The target is a putative monothiol glutaredoxin from Metakinetoplastina: MLRRIFASSPAFLRCTLPNRAPDQVKPELAAAIRRIIAEDRIVIFLTGTPQEPRCGFTVKMVDMMHQLGVKYSFYNILEDDEVCEGLKIYSDWPTYPQLYIDGDLVGGYDVCKGMLLSGQLTKLLKEKDLL

The starting design is a 90-residue minibinder: MVRMLVRIIAESFNMLFPNAPQEVKNKLKRMQELAENLDDERREELKEVGQQFIVLVFLEAEKKKFSAKDKRILHRLLRAYGAMRQELHQ

Structure prediction before any mutation:
């Protein structure tokens, strides 16, 4: 318990989310968003689905996850406009896709690619036993 | 819009990594120069230099213990970087 509170928060990877503003979203919507983010250890908010992507960045994110061999759950933000707009406020991140690992926002495609190319995304995934 | 995003990246980077290696600072300086007068060729160079820069940022970040304030600054940097990338790919 104690180590998970601070030890599961490597300095650079936990730095992505402290400025989220969940209290600027209606309580019911914030609760729904929190439940979606918690559905799996890796959750990706996509424009479209992995099988039918509706944005080039979604294609690229899905390809990255496939190449890594990572299992994940997804949420198609086209299914609910309220979730789509609410998550941008909740996360203080205005674009899609958005990758979440253990409830923490990592970033969109280009941030995740930078983290991959530096070796830090693979390191994070291995440390969390997600590879 | 790209110029403003690069300015946010630079300010956030300088706050987080004042002692970064000159190589990283040089790439950031080049990004700022490119953002001042974009054309098709300079847009492609900014994509390349930007990717090189963000890789180095992640390597510098591994060396540092982040306070809560530092985490907010890094969030701002990464958000601006992601937005810059999307603008450049349009």
């Amino acid at each position: 318990m104690l180590r998970r509170i601070f030890a599961s928060s490597p300095a650079f990877l936990r730095c992505t989310l402290p400025n989220r503003a969940p209290d600027q979203v209606k309580p019911e919507l914030a609760a729904a968003i929190r439940r979606i983010i918690a559905e799996d250890r890796i959750v990706i908010f996509l424009t479209g689905t992995p099988q039918e992507p509706r944005c080039g960045f979604t294609v690229k994110m899905v390809d990255m996850m496939h190449q890594l061999g990572v299992k994940y759950s997804f949420y198609n933000i086209l299914e609910d406009d309220e979730v789509c707009e609410g998550l941008k406020i909740y996360s203080d991140w205005p674009t899609y896709p958005q990758l979440y690992i253990d409830g923490d926002l990592v970033g969109g495609y280009d941030v995740c690619k930078g983290m991959l190319l530096s070796g830090q995304l693979t390191k994070l995934l291995k440390e969390k036993d997600l590879l | 819009m790209v110029r403003m995003l690069v300015r946010i990246i630079a300010e956030s980077f300088n706050m987080l990594f004042p002692n970064a290696p000159q190589e990283v600072k040089n790439k950031l300086k080049r990004m700022q120069e490119l953002a001042e007068n974009l054309d098709d060729e300079r847009r492609e160079e900014l994509k390349e230099v930007g990717q090189q820069f963000i890789v180095l940022v992640f390597l510098e970040a591994e060396k540092k213990k982040f306070s809560a304030k530092d985490k907010r600054i890094l969030h701002r940097l990464l958000r601006a970087y992601g937005a810059m990338r999307q603008e450049l790919h349009q």

The binder meets the site with two helices. Helix 3 lies against a helical stretch of the target from G114 to K123, while helix 4 reaches the target's D92–T95 loop, D110, V111, F57 and N-terminal segment. All structures and effects described here come from comparing computed models, and none has been measured. Each variant is built on the current lead, initially the starting design, and judged against it.

## Variant 1

In K71->E + Q86->L, both on helix 4, the original lysine touches target C15 and the glutamine touches target F57 and T95. The pair is predicted to be strongly deleterious. No reliable bound arrangement emerges, so the charge reversal and the lost amide cannot be assessed separately.

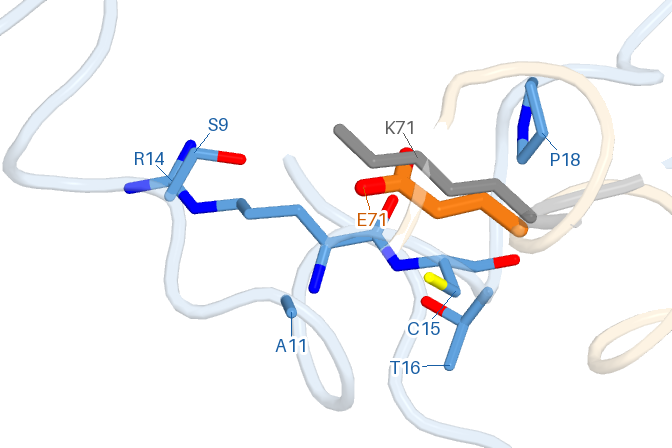
K71->E overlaid on the earlier pose near target R14 and C15, with the old side chain gray, the new one orange and target residues blue. In every panel, a dashed line is a polar contact in that particular model; the text counts only contacts that most of the models share.

## Variant 2

Next comes F58->L + E62->S + A68->F + R79->F. Binder F58 rests on target G114 and M115, E62 bonds with target Q120 and K123, and A68 has no steady partner. Binder R79 pairs with target D92 and lies against W93 and P94. The modelled interaction gets much weaker, and the binder's placement becomes uncertain, plausibly because salt bridges disappear from both helices.

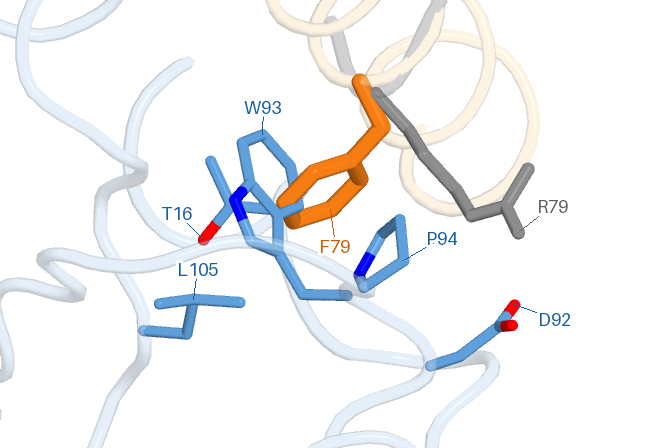
R79->F overlaid on the earlier pose beside target D92, W93 and P94.

## Variant 3

F58->E + E62->R + F66->M + R85->Q alters the same helix 3 positions, along with F66, which touches target C15, and R85, which pairs with target D110. This variant is expected to be a much weaker binder. Its docking is unresolved, but a carboxylate on a nonpolar patch and an arginine near target K123 could both be costly.

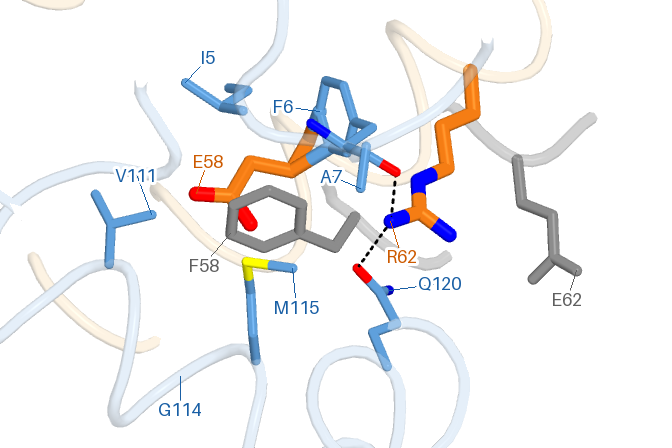
F58->E + E62->R with target V111, G114, M115 and Q120.

## Variant 4

In I54->T + E62->Q, the isoleucine only grazes target G114, whereas the glutamate forms the salt bridge to target K123. The edits are predicted to be highly deleterious, leaving no dependable pose. Glutamine preserves size but removes charge, which may matter, although threonine could also destabilize helix 3.

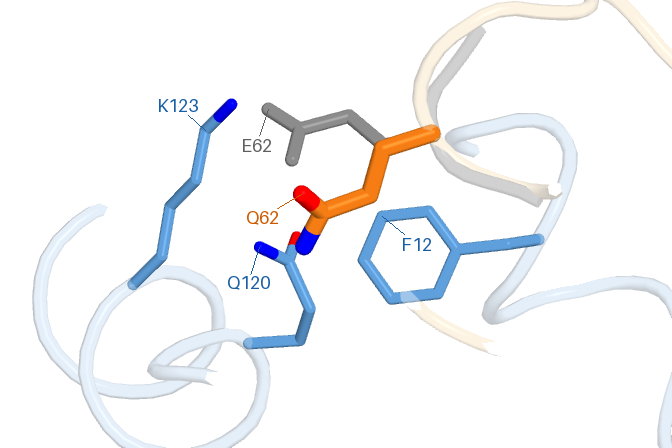
E62->Q overlaid on the earlier pose near target Q120 and K123.

## Variant 5

V55->T + F58->G replaces the side chains covering target L117 and S118, and G114 and M115, respectively. The modelled interaction becomes far weaker, with no well-defined complex. Lost nonpolar surface is a likely cause, and glycine also tends to loosen a helix.

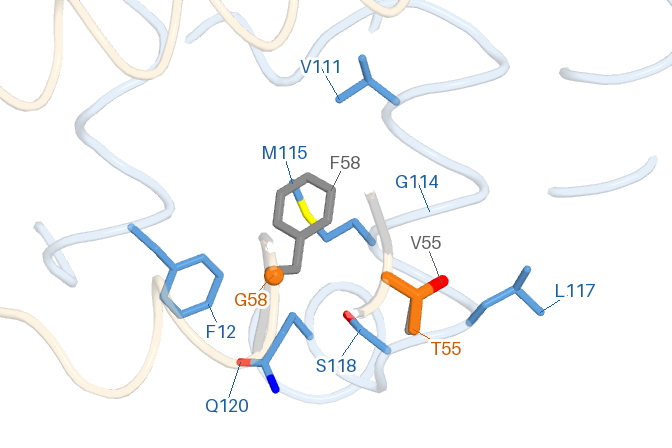
V55->T + F58->G overlaid on the earlier pose by target G114, M115, L117 and S118.

## Variant 6

L59->K + E62->D changes a leucine resting on target S118 and the glutamate facing target Q120 and K123. The result is expected to be a stronger binder and becomes the current lead. K59 still touches S118, while D62 keeps the salt bridge but gives up the hydrogen bond to Q120. Binder H75 gains packing against target R20 and D92. Lysine may suit this polar edge better, or the shorter acid may improve the fit.

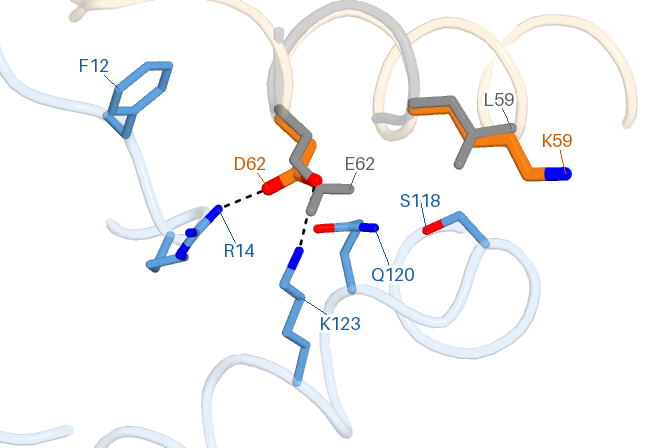
L59->K + E62->D with target S118, Q120 and K123.

## Variant 7

Before F58->N + R72->K, the lead's phenylalanine covers target V111, G114 and M115, and its R72 just brushes target R20. A strongly deleterious effect is predicted. The binder cannot be placed reliably, probably because a small polar amide is a poor substitute for the ring, though the conservative lysine edit may contribute.

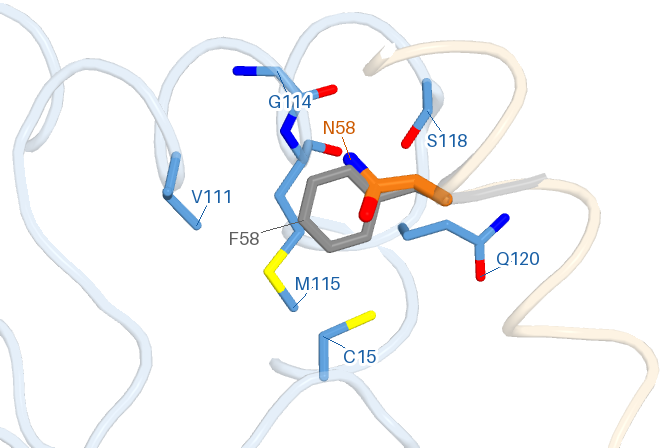
F58->N overlaid on the earlier pose against target V111, G114 and M115.

## Variant 8

The edits are Q51->D + S67->P + L74->Y + R79->W. Binder Q51 touches target L117, L74 touches target L17, R79 holds the target's D92 loop, and S67 has no steady contact. The modelled interaction gets much weaker. The binder shifts, D51 and Y74 disengage, and W79 retains only target W93, suggesting that aromatic bulk does not repay the lost salt bridge and packing.

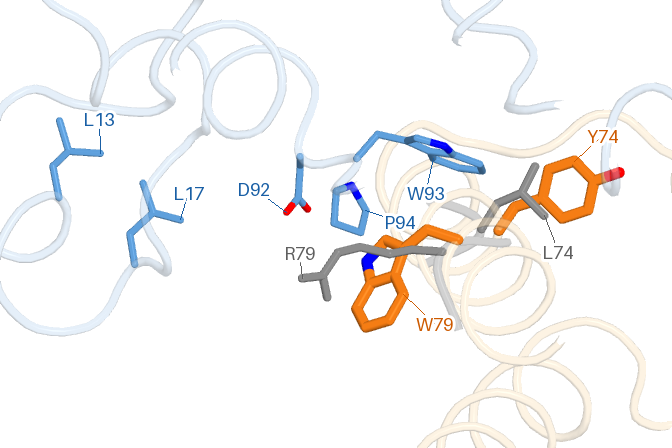
L74->Y + R79->W with target L17, D92, W93 and P94.

## Variant 9

V55->A + D62->Q + K64->I + Y81->F spans both helices. Binder V55 meets target L117 and S118, D62 pairs with target K123, K64 skims target A11 and F12, and Y81 leans on target D110. A far weaker binder is expected, and its position is uncertain. Neutralizing residue 62 again accompanies a large loss, although the other edits confound the comparison.

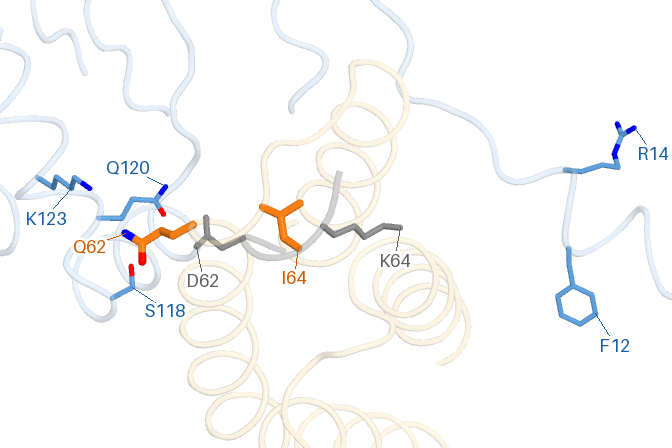
D62->Q + K64->I with target F12, Q120 and K123.

## Variant 10

F66->L + R85->L replaces a loop residue lightly touching target P10, A11 and L13, and the arginine paired with target D110. The combination is predicted to be deleterious. L66 makes no steady contact, and L85 reaches D110 without complementing its charge, which likely explains part of the loss.

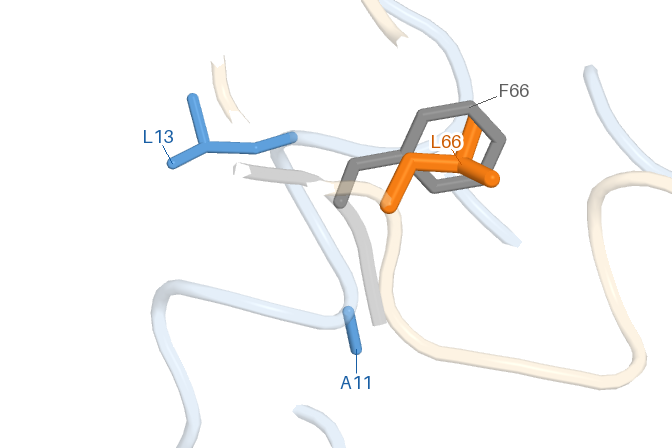
F66->L near target A11 and L13.

## Variant 11

In S67->E + Q86->L, the serine has no steady partner and the glutamine lies on target F57 and T95. The predicted effect is neutral, so the lead stays. The pose shifts and L86 only grazes those residues. This tolerance points to K71->E as the likelier problem in variant 1, albeit on a different background.

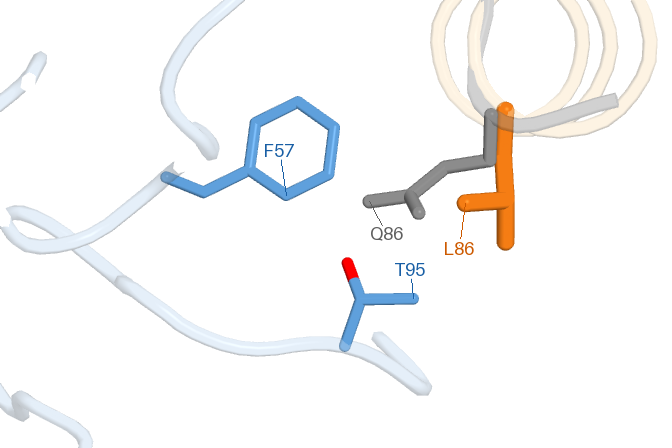
Q86->L beside target F57 and T95.

## Variant 12

K71->R + R79->L changes a lysine now touching target L13 and P18, and the arginine bonded to target D92. The modelled interaction gets weaker. R71 disengages, while L79 keeps target W93 and P94 but loses D92, suggesting that packing alone is insufficient at this loop.

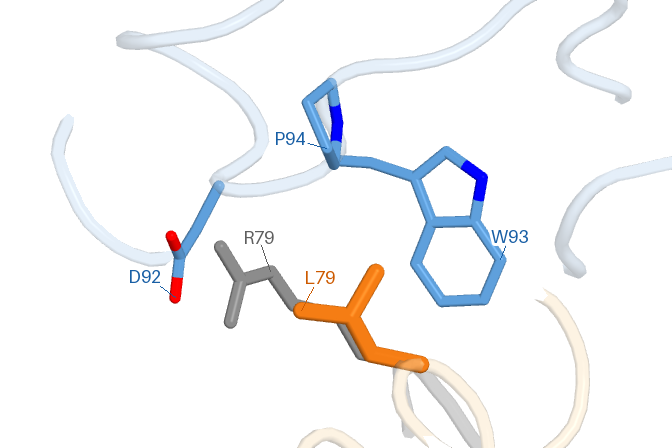
R79->L with target D92, W93 and P94.

## Variant 13

K64->R + L74->I affects a glancing contact with target A11 and F12, and packing on target L17. The modelled interaction is essentially unchanged, and neither edit is kept. R64 brushes A11 and I74 loses L17, so that packing appears dispensable.

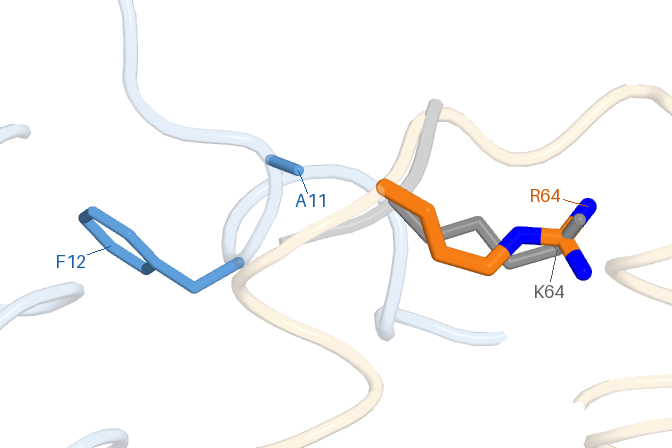
K64->R near target A11 and F12.

## Variant 14

F66->M + H75->R alters the lightly engaged loop phenylalanine and a histidine that touches target L17 and R20 and hydrogen-bonds to the D92 backbone. This variant is expected to be a weaker binder. M66 has no steady contact, and R75 bonds instead to the backbone of target P18 and S91. The contacts do not reveal which edit is responsible.

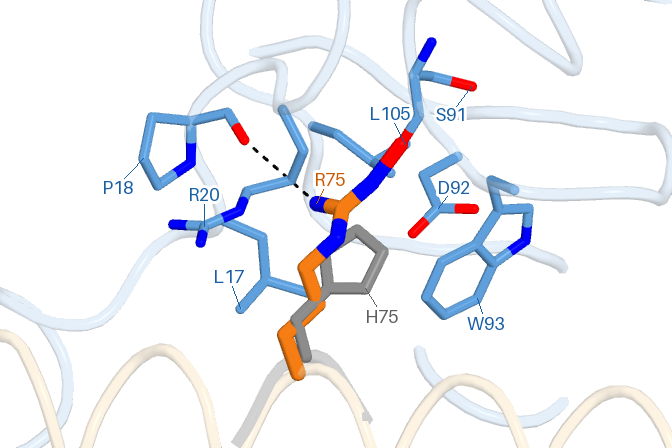
H75->R among target L17, P18, R20, S91 and D92.

## Variant 15

S67->V + R79->E combines an edit at a noncontacting loop position with reversal of the charge paired to target D92. It is predicted to be strongly deleterious. The binder docks differently, with E79 bonding to the backbone of target Y109, D110 and V111, close to the like charge of D110. Repulsion from D92 may drive the move.

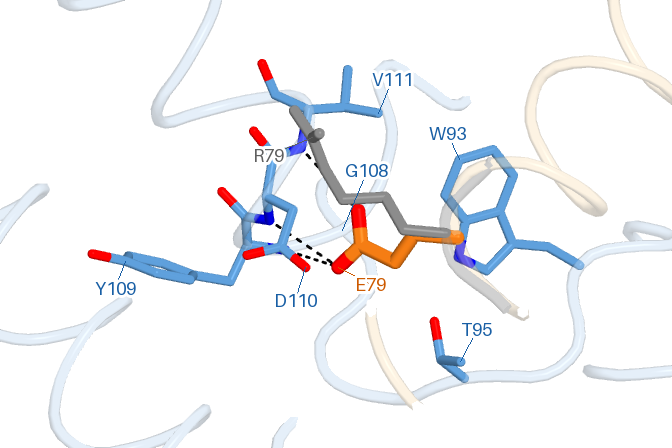
R79->E near target W93, Y109, D110 and V111, with the old binder overlaid on the new pose.

## Variant 16

In R42->K + F58->L + D62->E + K65->E, binder R42 has no steady contact, F58 covers the target's M115 patch, D62 pairs with target K123, and K65 grazes target P10. The set is predicted to be neutral and is not retained. In a shifted pose, L58 still covers target G114 and M115, E62 keeps the salt bridge, and E65 meets target R4. Preserving a hydrophobe at 58 and an acid at 62 may explain the tolerance.

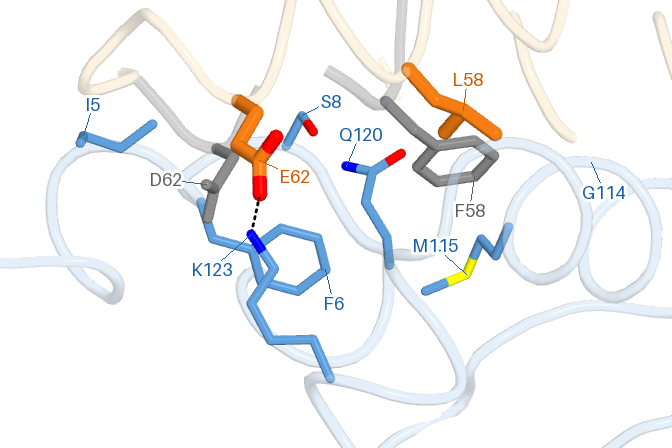
F58->L + D62->E with target G114, M115, Q120 and K123.

## Variant 17

Q51->M + F66->L + H75->Y + R85->Y changes the binder's contacts with target L117, the A11 region, the D92 backbone and D110, respectively. The modelled interaction becomes much weaker. Yet M51 adds target K113, Y75 bonds to the backbone of target S91 and D92, and Y85 touches target F57, Y109 and D110. These gains may fail to offset the lost D110 salt bridge and loop contact, losses shared with variant 10.

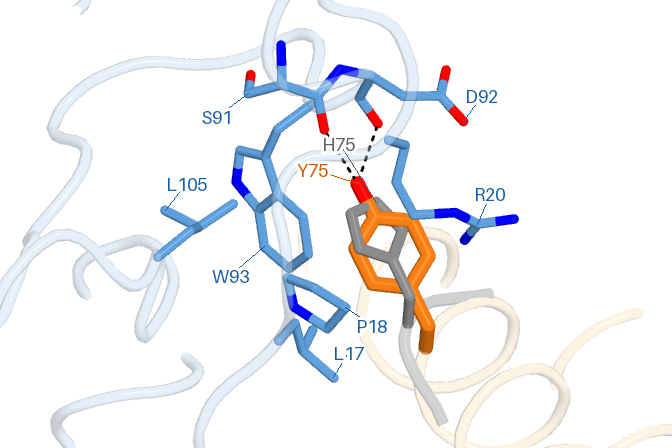
H75->Y among target L17, R20, S91, D92 and W93.

## Variant 18

K65->D + A68->V replaces a lysine skimming target P10 and an alanine with no steady partner. Binding is expected to stay about the same, and the lead is unchanged. Neither new side chain engages the target, consistent with peripheral positions.

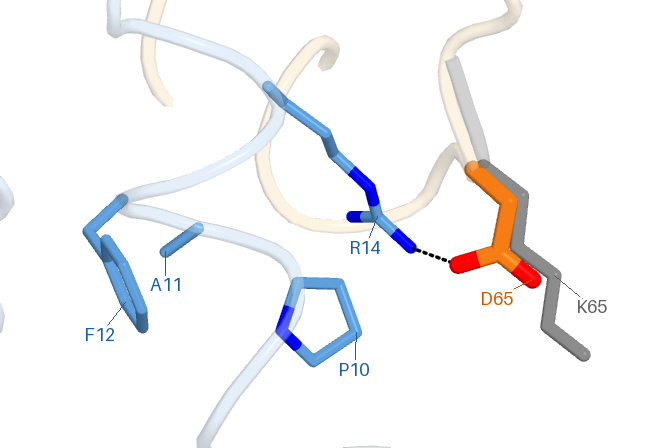
K65->D near target P10, A11 and F12.

## Variant 19

A68->P + H75->R + G82->Q + A83->I lies wholly on helix 4. Of the original residues, only H75 has steady contacts, with target L17, R20 and D92. The set is predicted to be beneficial and becomes the current lead.

Q82 fits against target W93, T95 and G108, hydrogen-bonding to the D110 side chain and the backbone of Y109, D110 and V111. I83 rests on target P94. R75 again bonds to the backbone of target P18 and S91, despite the nearby positive charge of R20. Because H75->R also appears in the deleterious variant 14, the new contacts at 82 and 83 are the likelier source of the gain, though no edit is isolated.

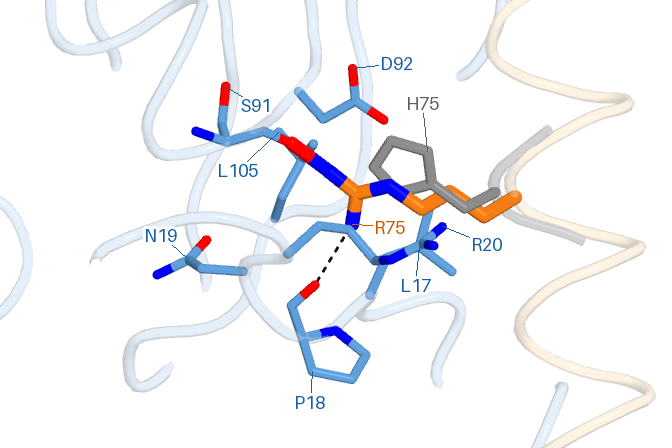
H75->R with target L17, P18, R20 and S91.

## The resulting design

Variant 19 is the best design overall and is expected to be a much stronger binder than the starting design, with a confidently modelled interface.

It carries L59->K + E62->D + A68->P + H75->R + G82->Q + A83->I: MVRMLVRIIAESFNMLFPNAPQEVKNKLKRMQELAENLDDERREELKEVGQQFIVLVFKEADKKKFSPKDKRILRRLLRAYQIMRQELHQ

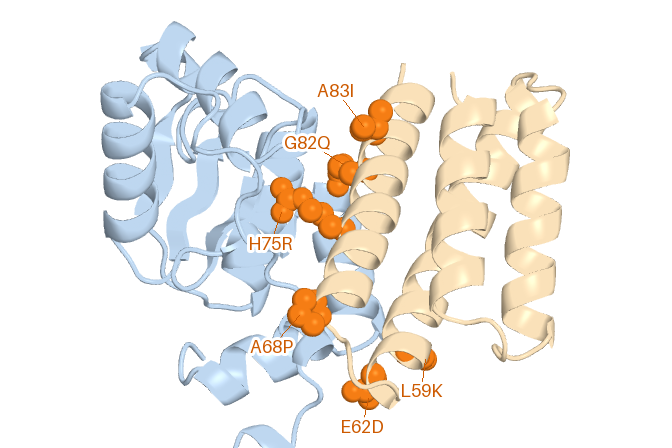
The final complex, with the target pale blue, the binder pale orange and side chains that differ from the start as orange spheres.

## What the target asks of a binder

Since every variant combines edits, preferences at single positions remain inferences. On helix 3, the predictions favor nonpolar side chains at 55 and 58, covering target V111, G114, M115 and L117, and an acid at 62 facing target K123. Leucine at 58 and glutamate at 62 can be tolerated, and lysine fits at 59 beside target S118.

On helix 4, they favor arginines at 79 and 85, paired with target D92 and D110. Between these, the best model uses glutamine at 82 to bond to the target backbone and isoleucine at 83 to cover target P94. Position 75 bonds to target backbone as either histidine or arginine, with no clear preference, while 64, 65, 68 and 86 appear more permissive.

The predictions argue against glycine or polar residues at 58, removing the negative charge at 62, and trading either arginine for a hydrophobic or aromatic side chain, even one that adds packing. An acid at 79, opposite target D92, is likewise disfavored.